Refining a minibinder against signal peptidase I

A lone tryptophan marks the strand where a 94-residue minibinder is modelled against its target, signal peptidase I from Mycoplasmopsis columboralis. Every structure and outcome here is computed, not measured.

Target: MLPTFKNKENYLIWKTKNVSVGDVIVFSKSDHVVIKKIVAGPHDVIEISENKILVNSIDISEYFIFDNLKQDHLQIKVPEDKYFVLGTNLPKSIDSRSFGFLTQQDIIGKIMFKVS

Starting binder: QEPNVYMLFVFYDEGKEKFKLRPISDSAVVDDLPGGVKSIHVDIDEDDDTVTVELYDANGDLIKAKEGNLNETSSEDIDIDFDDDAVVVIIDDQ

In silico complex, binder last:
Amino acid sequence: MLPTFKNKENYLIWKTKNVSVGDVIVFSKSDHVVIKKIVAGPHDVIEISENKILVNSIDISEYFIFDNLKQDHLQIKVPEDKYFVLGTNLPKSIDSRSFGFLTQQDIIGKIMFKVS
Amino acid sequence: QEPNVYMLFVFYDEGKEKFKLRPISDSAVVDDLPGGVKSIHVDIDEDDDTVTVELYDANGDLIKAKEGNLNETSSEDIDIDFDDDAVVVIIDDQ
């Protein structure tokens, strides 16, 4: 059986609610602490399908793994003061496609850089 | 208002990837980091928002220093992909 504990990676996180599209954030959702990337912010239009992600008509699909993704086509305008987050591994990620938008109150901080 | 930082530790427990958040104000003694790290110093230059993190061993010798800026997008060098099996354990030692 595997060891009970093995440290792999360490990251510095800035405790802030001042976040932008492109940030990888740490947030609280449904009694869990979750880490996802902000892909769309207030007034952005995000479109997601089984093989494509567009934000304001800009294709960002290359940053994600689709790997036989089963995804109904979505086109969503992000409201004022809200954020839409995705994980990189779309088939395995539970993100805004399932739980909807985040507000600043949900946000604990953002990852600044890898330390080790 | 002075900013606060956390250290996120990514580790495996019982075959599942887990996370530990630890708040760091400006320096902290730590016992559970790999690589012989025993203390962490965080400095934030309030004039240009430069963040410096320094890791020290038990002798007080510098192991590693890393610099970033709070105004830059954080995602360029970060390849974190967490699925729904990830569990974060928050440790507050303040």

Each candidate carries mutations in the binder and is compared with the parent, the best design so far.

Problem: Binder strand residue Gly68 grazes target Phe113, and loop residue Asp83 rests against target Lys92. Is Gly68Tyr with Asp83Tyr predicted to gain or lose affinity?

Solution: It loses predicted affinity, and no reliable pose emerges. Either ring may crowd the interface, and removing an acid beside lysine may also hurt.

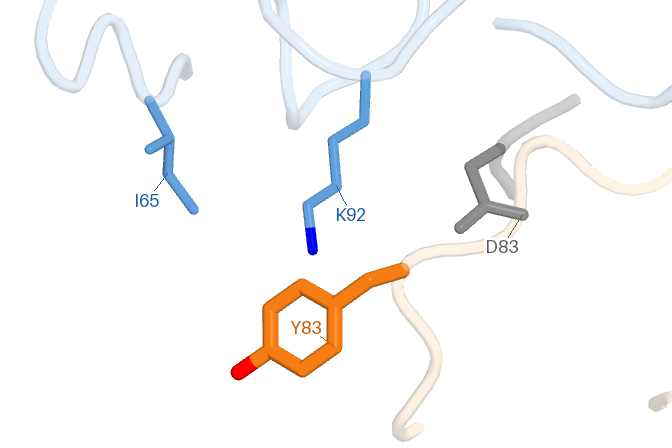
Asp83Tyr on the parent's pose near target Lys92, with the old side chain gray, the new orange and target residues blue. In every panel, a dashed line is a polar contact in that particular model; the description keeps to bonds found in a majority of the models.

Problem: Binder Tyr6 pairs its backbone with target Ile13 and contacts Ile13, Lys15 and Ile108. Binder Asp79 brushes target Tyr11. Is Tyr6Arg with Asp79His neutral for predicted binding?

Solution: No, it is detrimental, leaving the pose uncertain. Arginine plausibly suits two isoleucines and a lysine poorly, though histidine may share the blame.

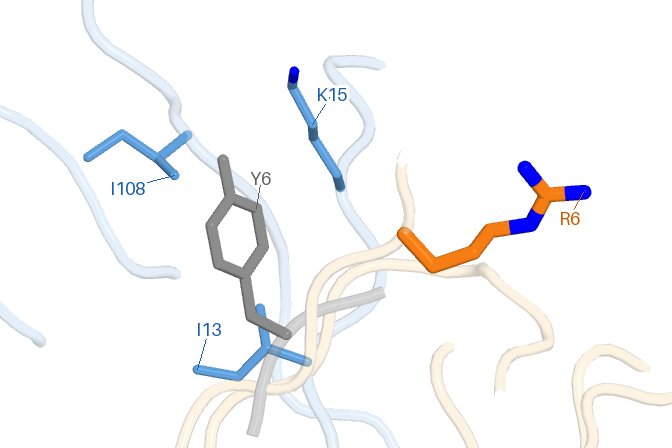
Tyr6Arg on the parent's pose, with target Ile13, Lys15 and Ile108.

Problem: Binder Phe9, on the first strand, lies against target Asn10. Does Phe9Trp weaken or strengthen the modelled association?

Solution: It weakens it, and the binder cannot be placed with confidence. The larger indole may not fit here.

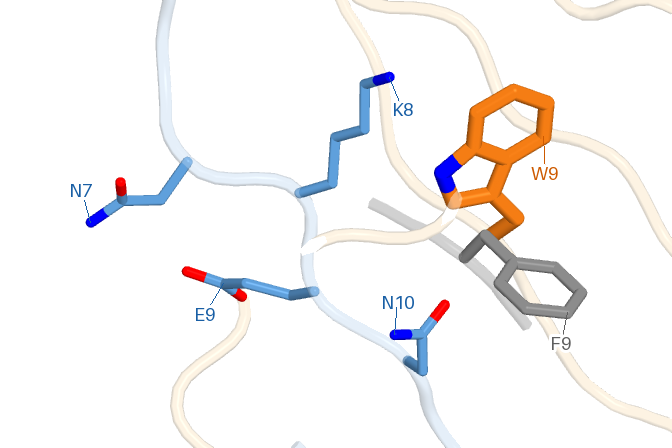
Phe9Trp beside target Asn7, Lys8, Glu9 and Asn10.

Problem: Binder Leu8 pairs with target Tyr11 and nestles among Tyr11, Ile13 and Ile35. Binder Phe11 contacts target Phe5 and Asn7. Does Leu8Phe with Phe11Tyr improve or worsen predicted binding?

Solution: It worsens it, with no dependable pose. Phenylalanine may overfill leucine's hydrophobic niche, or tyrosine's hydroxyl may be awkward to accommodate.

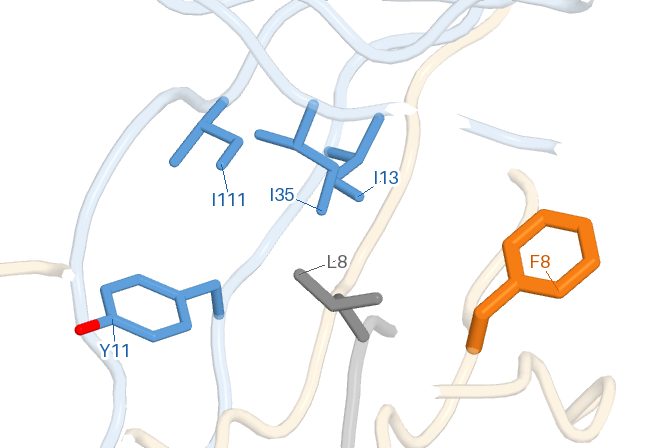
Leu8Phe on the parent's pose, with target Tyr11, Ile13 and Ile35.

Problem: In the binder's loops, Val37 has no stable target contact and Asp81 skims target Thr88 and Asn89. Would Val37Ile with Asp81Asn compromise the predicted hold?

Solution: No, the predicted hold tightens, and this candidate becomes the parent. Ile37 just reaches target Asn10, while Asn81 makes no lasting contact. Binder Ile78 now meets target Val24, and binder Asp79's backbone hydrogen-bonds to target Tyr11, so the loop may simply sit better.

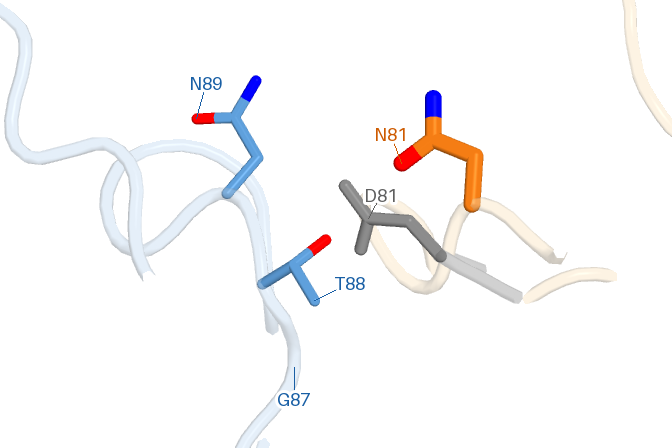
Asp81Asn near target Gly87, Thr88 and Asn89.

Problem: Binder Val5, on the first strand, touches target Leu12. Is Val5Phe expected to gain or lose affinity?

Solution: It gains predicted affinity and is carried forward. The ring spans target Leu12 and Trp14, probably covering hydrophobic surface that valine covers less well. Binder Glu2 also gains a salt bridge to target Lys15.

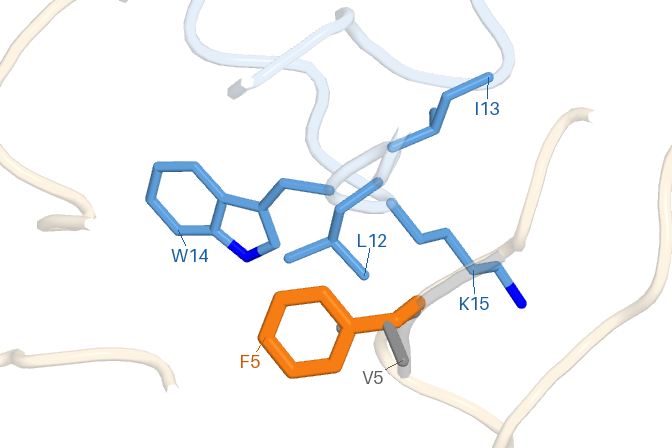
Val5Phe beside target Leu12 and Trp14.

Problem: Binder Phe11 contacts target Phe5 and Asn7. Binder Lys66 lies across target Phe113 and Val115, hydrogen-bonding to the Lys114 backbone. Is Phe11Leu with Lys66Arg neutral for computed binding?

Solution: No, it is beneficial, giving a new parent. Both replacements keep the same partners, while binder Lys18 and Pro34 gain contact with target Phe5. The smaller leucine may make room for them, but neither mutation is tested alone.

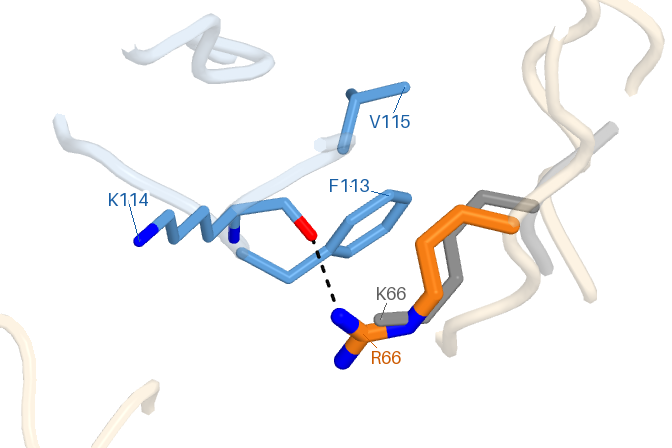
Lys66Arg with target Phe113, Lys114 and Val115.

Problem: Binder loop residues Glu14, Gly35 and Asp79 lack stable target contacts here, while Ile80 leans on target Tyr11. Do Glu14Asp, Gly35Thr, Asp79Asn and Ile80Pro together weaken or strengthen the predicted association?

Solution: They strengthen it, and all four stay. Thr35 meets target Asn7, Asn79 hydrogen-bonds to target Thr88, and Asp14 and Pro80 graze target Thr4 and Val24 respectively. New contacts and a stiffer loop could both contribute.

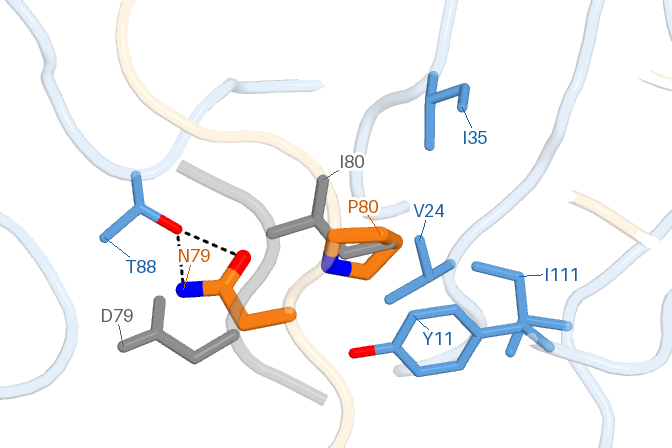
Ile80Pro and Asp79Asn near target Tyr11, Val24 and Thr88.

Problem: Binder Tyr6 contacts target Ile13, Lys15 and Ile108. Binder Arg66 covers target Phe113 and Val115 and bonds to the Lys114 backbone. Does Tyr6Ile with Arg66Ile improve or worsen modelled binding?

Solution: It worsens it greatly. Ile6 keeps the backbone pairing but misses target Ile108, and Ile66 has no stable partner. Both seem too short, and isoleucine's side chain cannot hydrogen-bond.

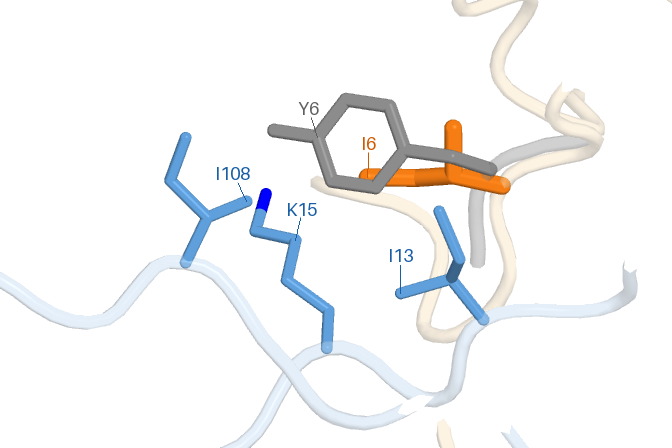
Tyr6Ile with target Ile13, Lys15 and Ile108.

Problem: Binder Tyr12 pairs with target Lys6 and touches Lys8, while binder Lys64 touches target Val115. Would Tyr12Glu with Lys64Ser compromise the predicted hold?

Solution: Probably not: the predicted hold stays about the same, and the parent is retained. Glu12 keeps both contacts, and Ser64 hydrogen-bonds to the target Val115 backbone. Backbone pairing may matter more than the ring at position 12.

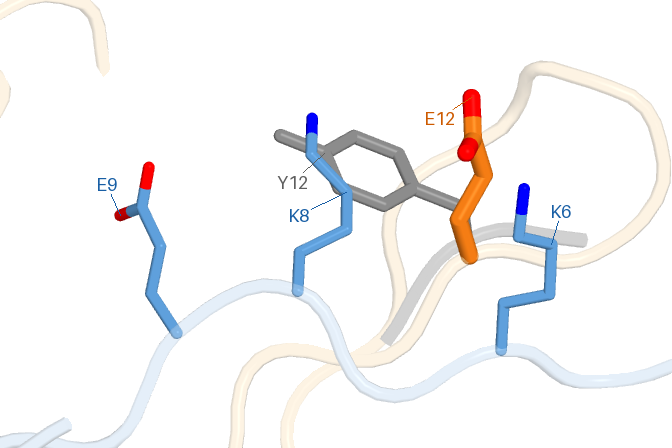
Tyr12Glu beside target Lys6, Lys8 and Glu9.

Problem: Binder Asn4 makes a backbone hydrogen bond with target Lys15. Does Asn4Arg gain or lose predicted affinity?

Solution: Neither, so the parent stands. Arg4 keeps the bond, which presumably depends little on the side chain.

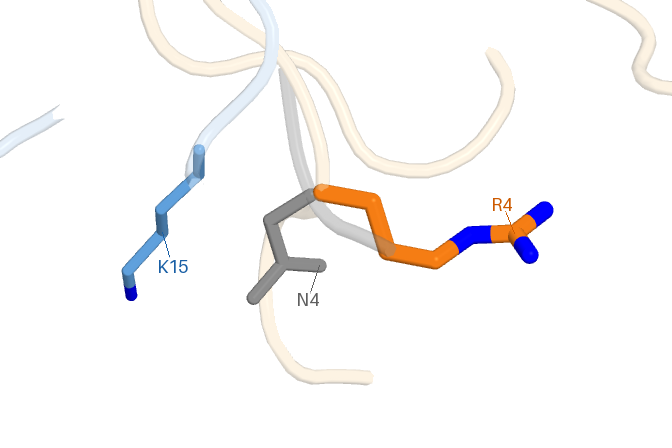
Asn4Arg beside target Lys15.

Problem: Binder strand residue Val53 contacts target Leu12, Phe113 and Val115, and binder Lys64 also touches Val115. Is Val53Ile with Lys64Ala neutral for modelled binding?

Solution: Yes, roughly neutral, and neither is kept. Ile53 has the same partners, while Ala64 skims target Val115 and Ser116. The patch apparently tolerates an extra carbon, and Lys64 seems dispensable.

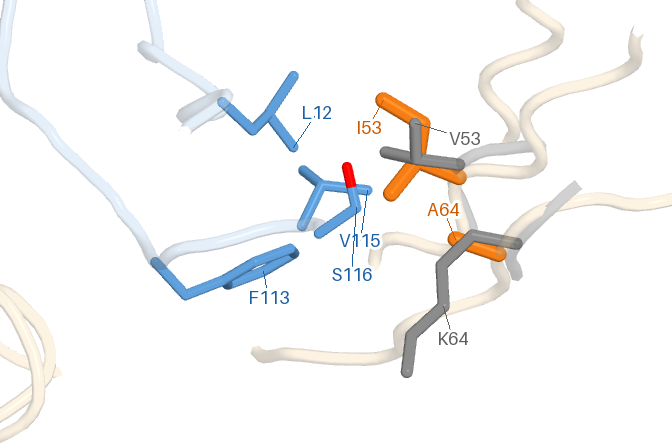
Val53Ile and Lys64Ala with target Leu12, Phe113, Val115 and Ser116.

Problem: Binder Phe5 covers target Leu12 and Trp14, binder Phe9 touches target Asn10, binder Gly68 grazes target Phe113, and binder Asp83 hydrogen-bonds to target Asn89. Do Phe5Ala, Phe9Tyr, Gly68Leu and Asp83Glu together weaken or strengthen the computed association?

Solution: They weaken it sharply. Ala5 and Tyr9 make only glancing contacts, and Glu83 loses the hydrogen bond, although Leu68 reaches target Met112 and Phe113. Losing the ring at position 5 is a likely contributor, given the earlier gain from Val5Phe.

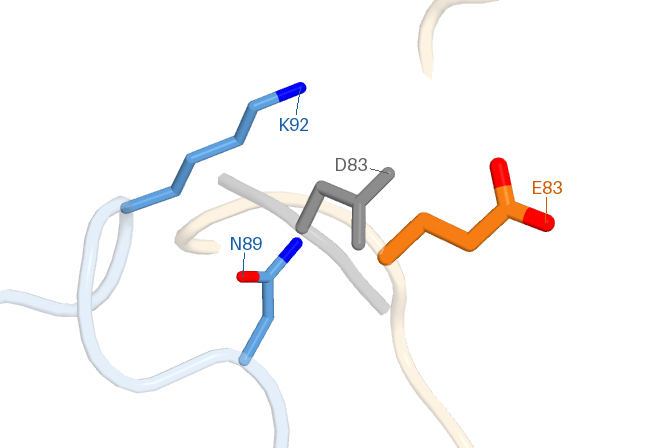
Asp83Glu near target Asn89 and Lys92.

Problem: Binder Tyr6 contacts target Ile13, Lys15 and Ile108, and binder Val51 contacts target Leu12 and Phe113. In the binder's loops, Leu70 meets target Trp14 and Ala86 brushes target Val33. Do Tyr6Asn, Val51Gly, Leu70Ile and Ala86Val together improve or worsen predicted binding?

Solution: They make it much worse, leaving no trustworthy pose. Asparagine and glycine both strip away hydrophobic surface, a plausible but unisolated cause.

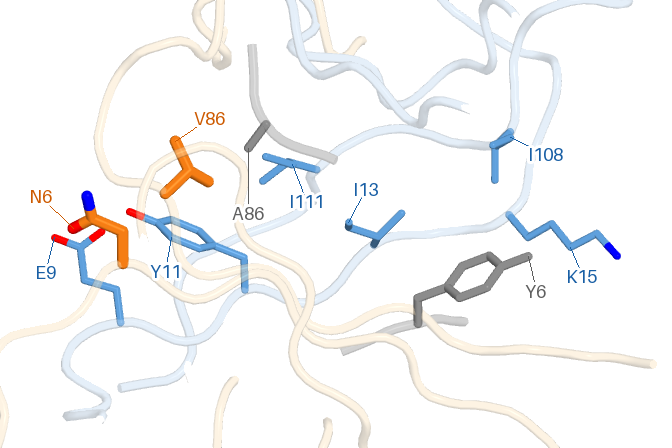
Tyr6Asn and Ala86Val on the parent's pose, with target Tyr11, Ile13, Lys15 and Ile108.

Problem: Binder Phe5 covers target Leu12 and Trp14, while binder Tyr6 meets target Ile13, Lys15 and Ile108. Would Phe5Val with Tyr6Gln compromise the predicted hold?

Solution: Yes, severely, and the pose becomes uncertain. Removing both rings probably uncovers hydrophobic surface on both faces of the target strand.

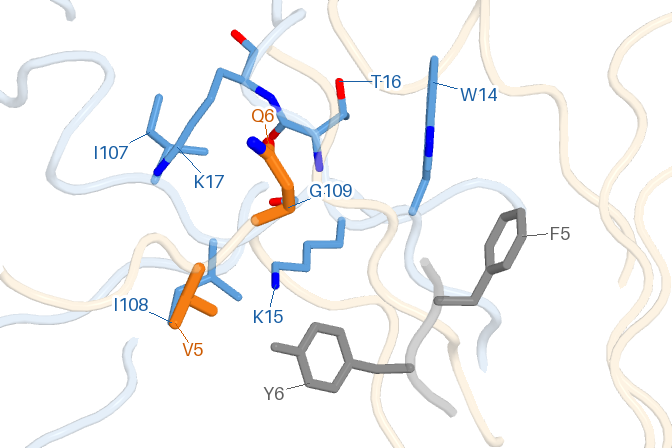
Tyr6Gln and Phe5Val on the parent's pose, with target Trp14, Lys15 and Ile108.

Problem: In the binder's long loop, Ser74 hydrogen-bonds to the target Ile111 backbone, and Phe82 has no stable target contact here. Does Ser74Asp with Phe82Ile gain or lose predicted affinity?

Solution: It gains predicted affinity, and both are kept. Asp74 pairs its backbone with target Met112, Ile82 settles against target Tyr11 and Ile111, and binder Thr73 gains target Lys110 and Met112. The loop appears better seated, though credit cannot be divided.

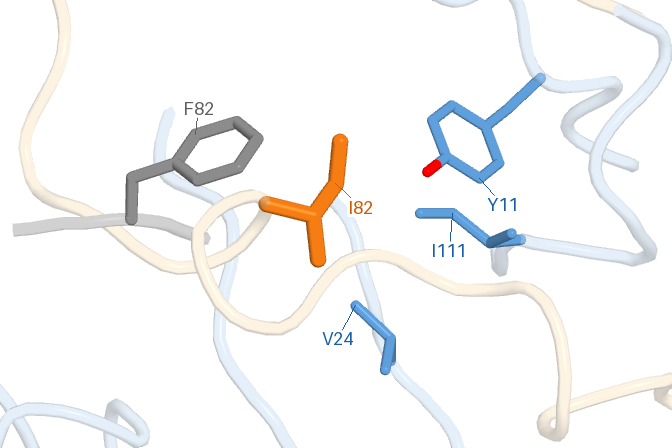
Phe82Ile, with the parent overlaid on the new pose, near target Tyr11, Val24 and Ile111.

This candidate is the best overall, with a confidently modelled interface and far better predicted binding than the start. It carries Val5Phe, Phe11Leu, Glu14Asp, Gly35Thr, Val37Ile, Lys66Arg, Ser74Asp, Asp79Asn, Ile80Pro, Asp81Asn and Phe82Ile.

Final binder: QEPNFYMLFVLYDDGKEKFKLRPISDSAVVDDLPTGIKSIHVDIDEDDDTVTVELYDANGDLIKAREGNLNETDSEDINPNIDDDAVVVIIDDQ

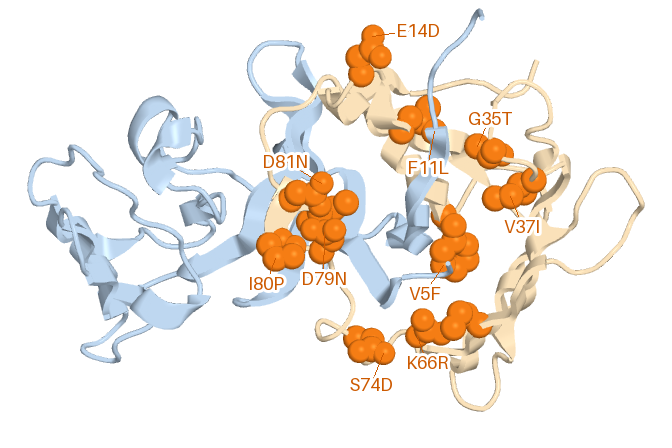
The final complex, target pale blue and binder pale orange, with mutated side chains as orange spheres.

The predictions favor a binder strand, positions 4 to 12, paired with the target backbone between Lys6 and Lys15. Position 5 prefers an aromatic ring over target Leu12 and Trp14. Tyrosine at 6 reaches target Ile108, and every candidate replacing it fares worse, though always with other mutations. Leucine suits positions 8 and 11, and phenylalanine suits 9.

Around target Phe113 and Val115, the models favor aliphatic residues at binder positions 51 and 53 and a long hydrogen-bond donor at 66. In the loop, they favor backbone pairing at 74 and an aliphatic residue at 82 against target Tyr11 and Ile111. Binder positions 4, 12 and 64 look tolerant. The predictions argue against tryptophan at 9 and, less certainly, against shrinking 5, 6, 51 or 66, or enlarging 8, 68 or 83.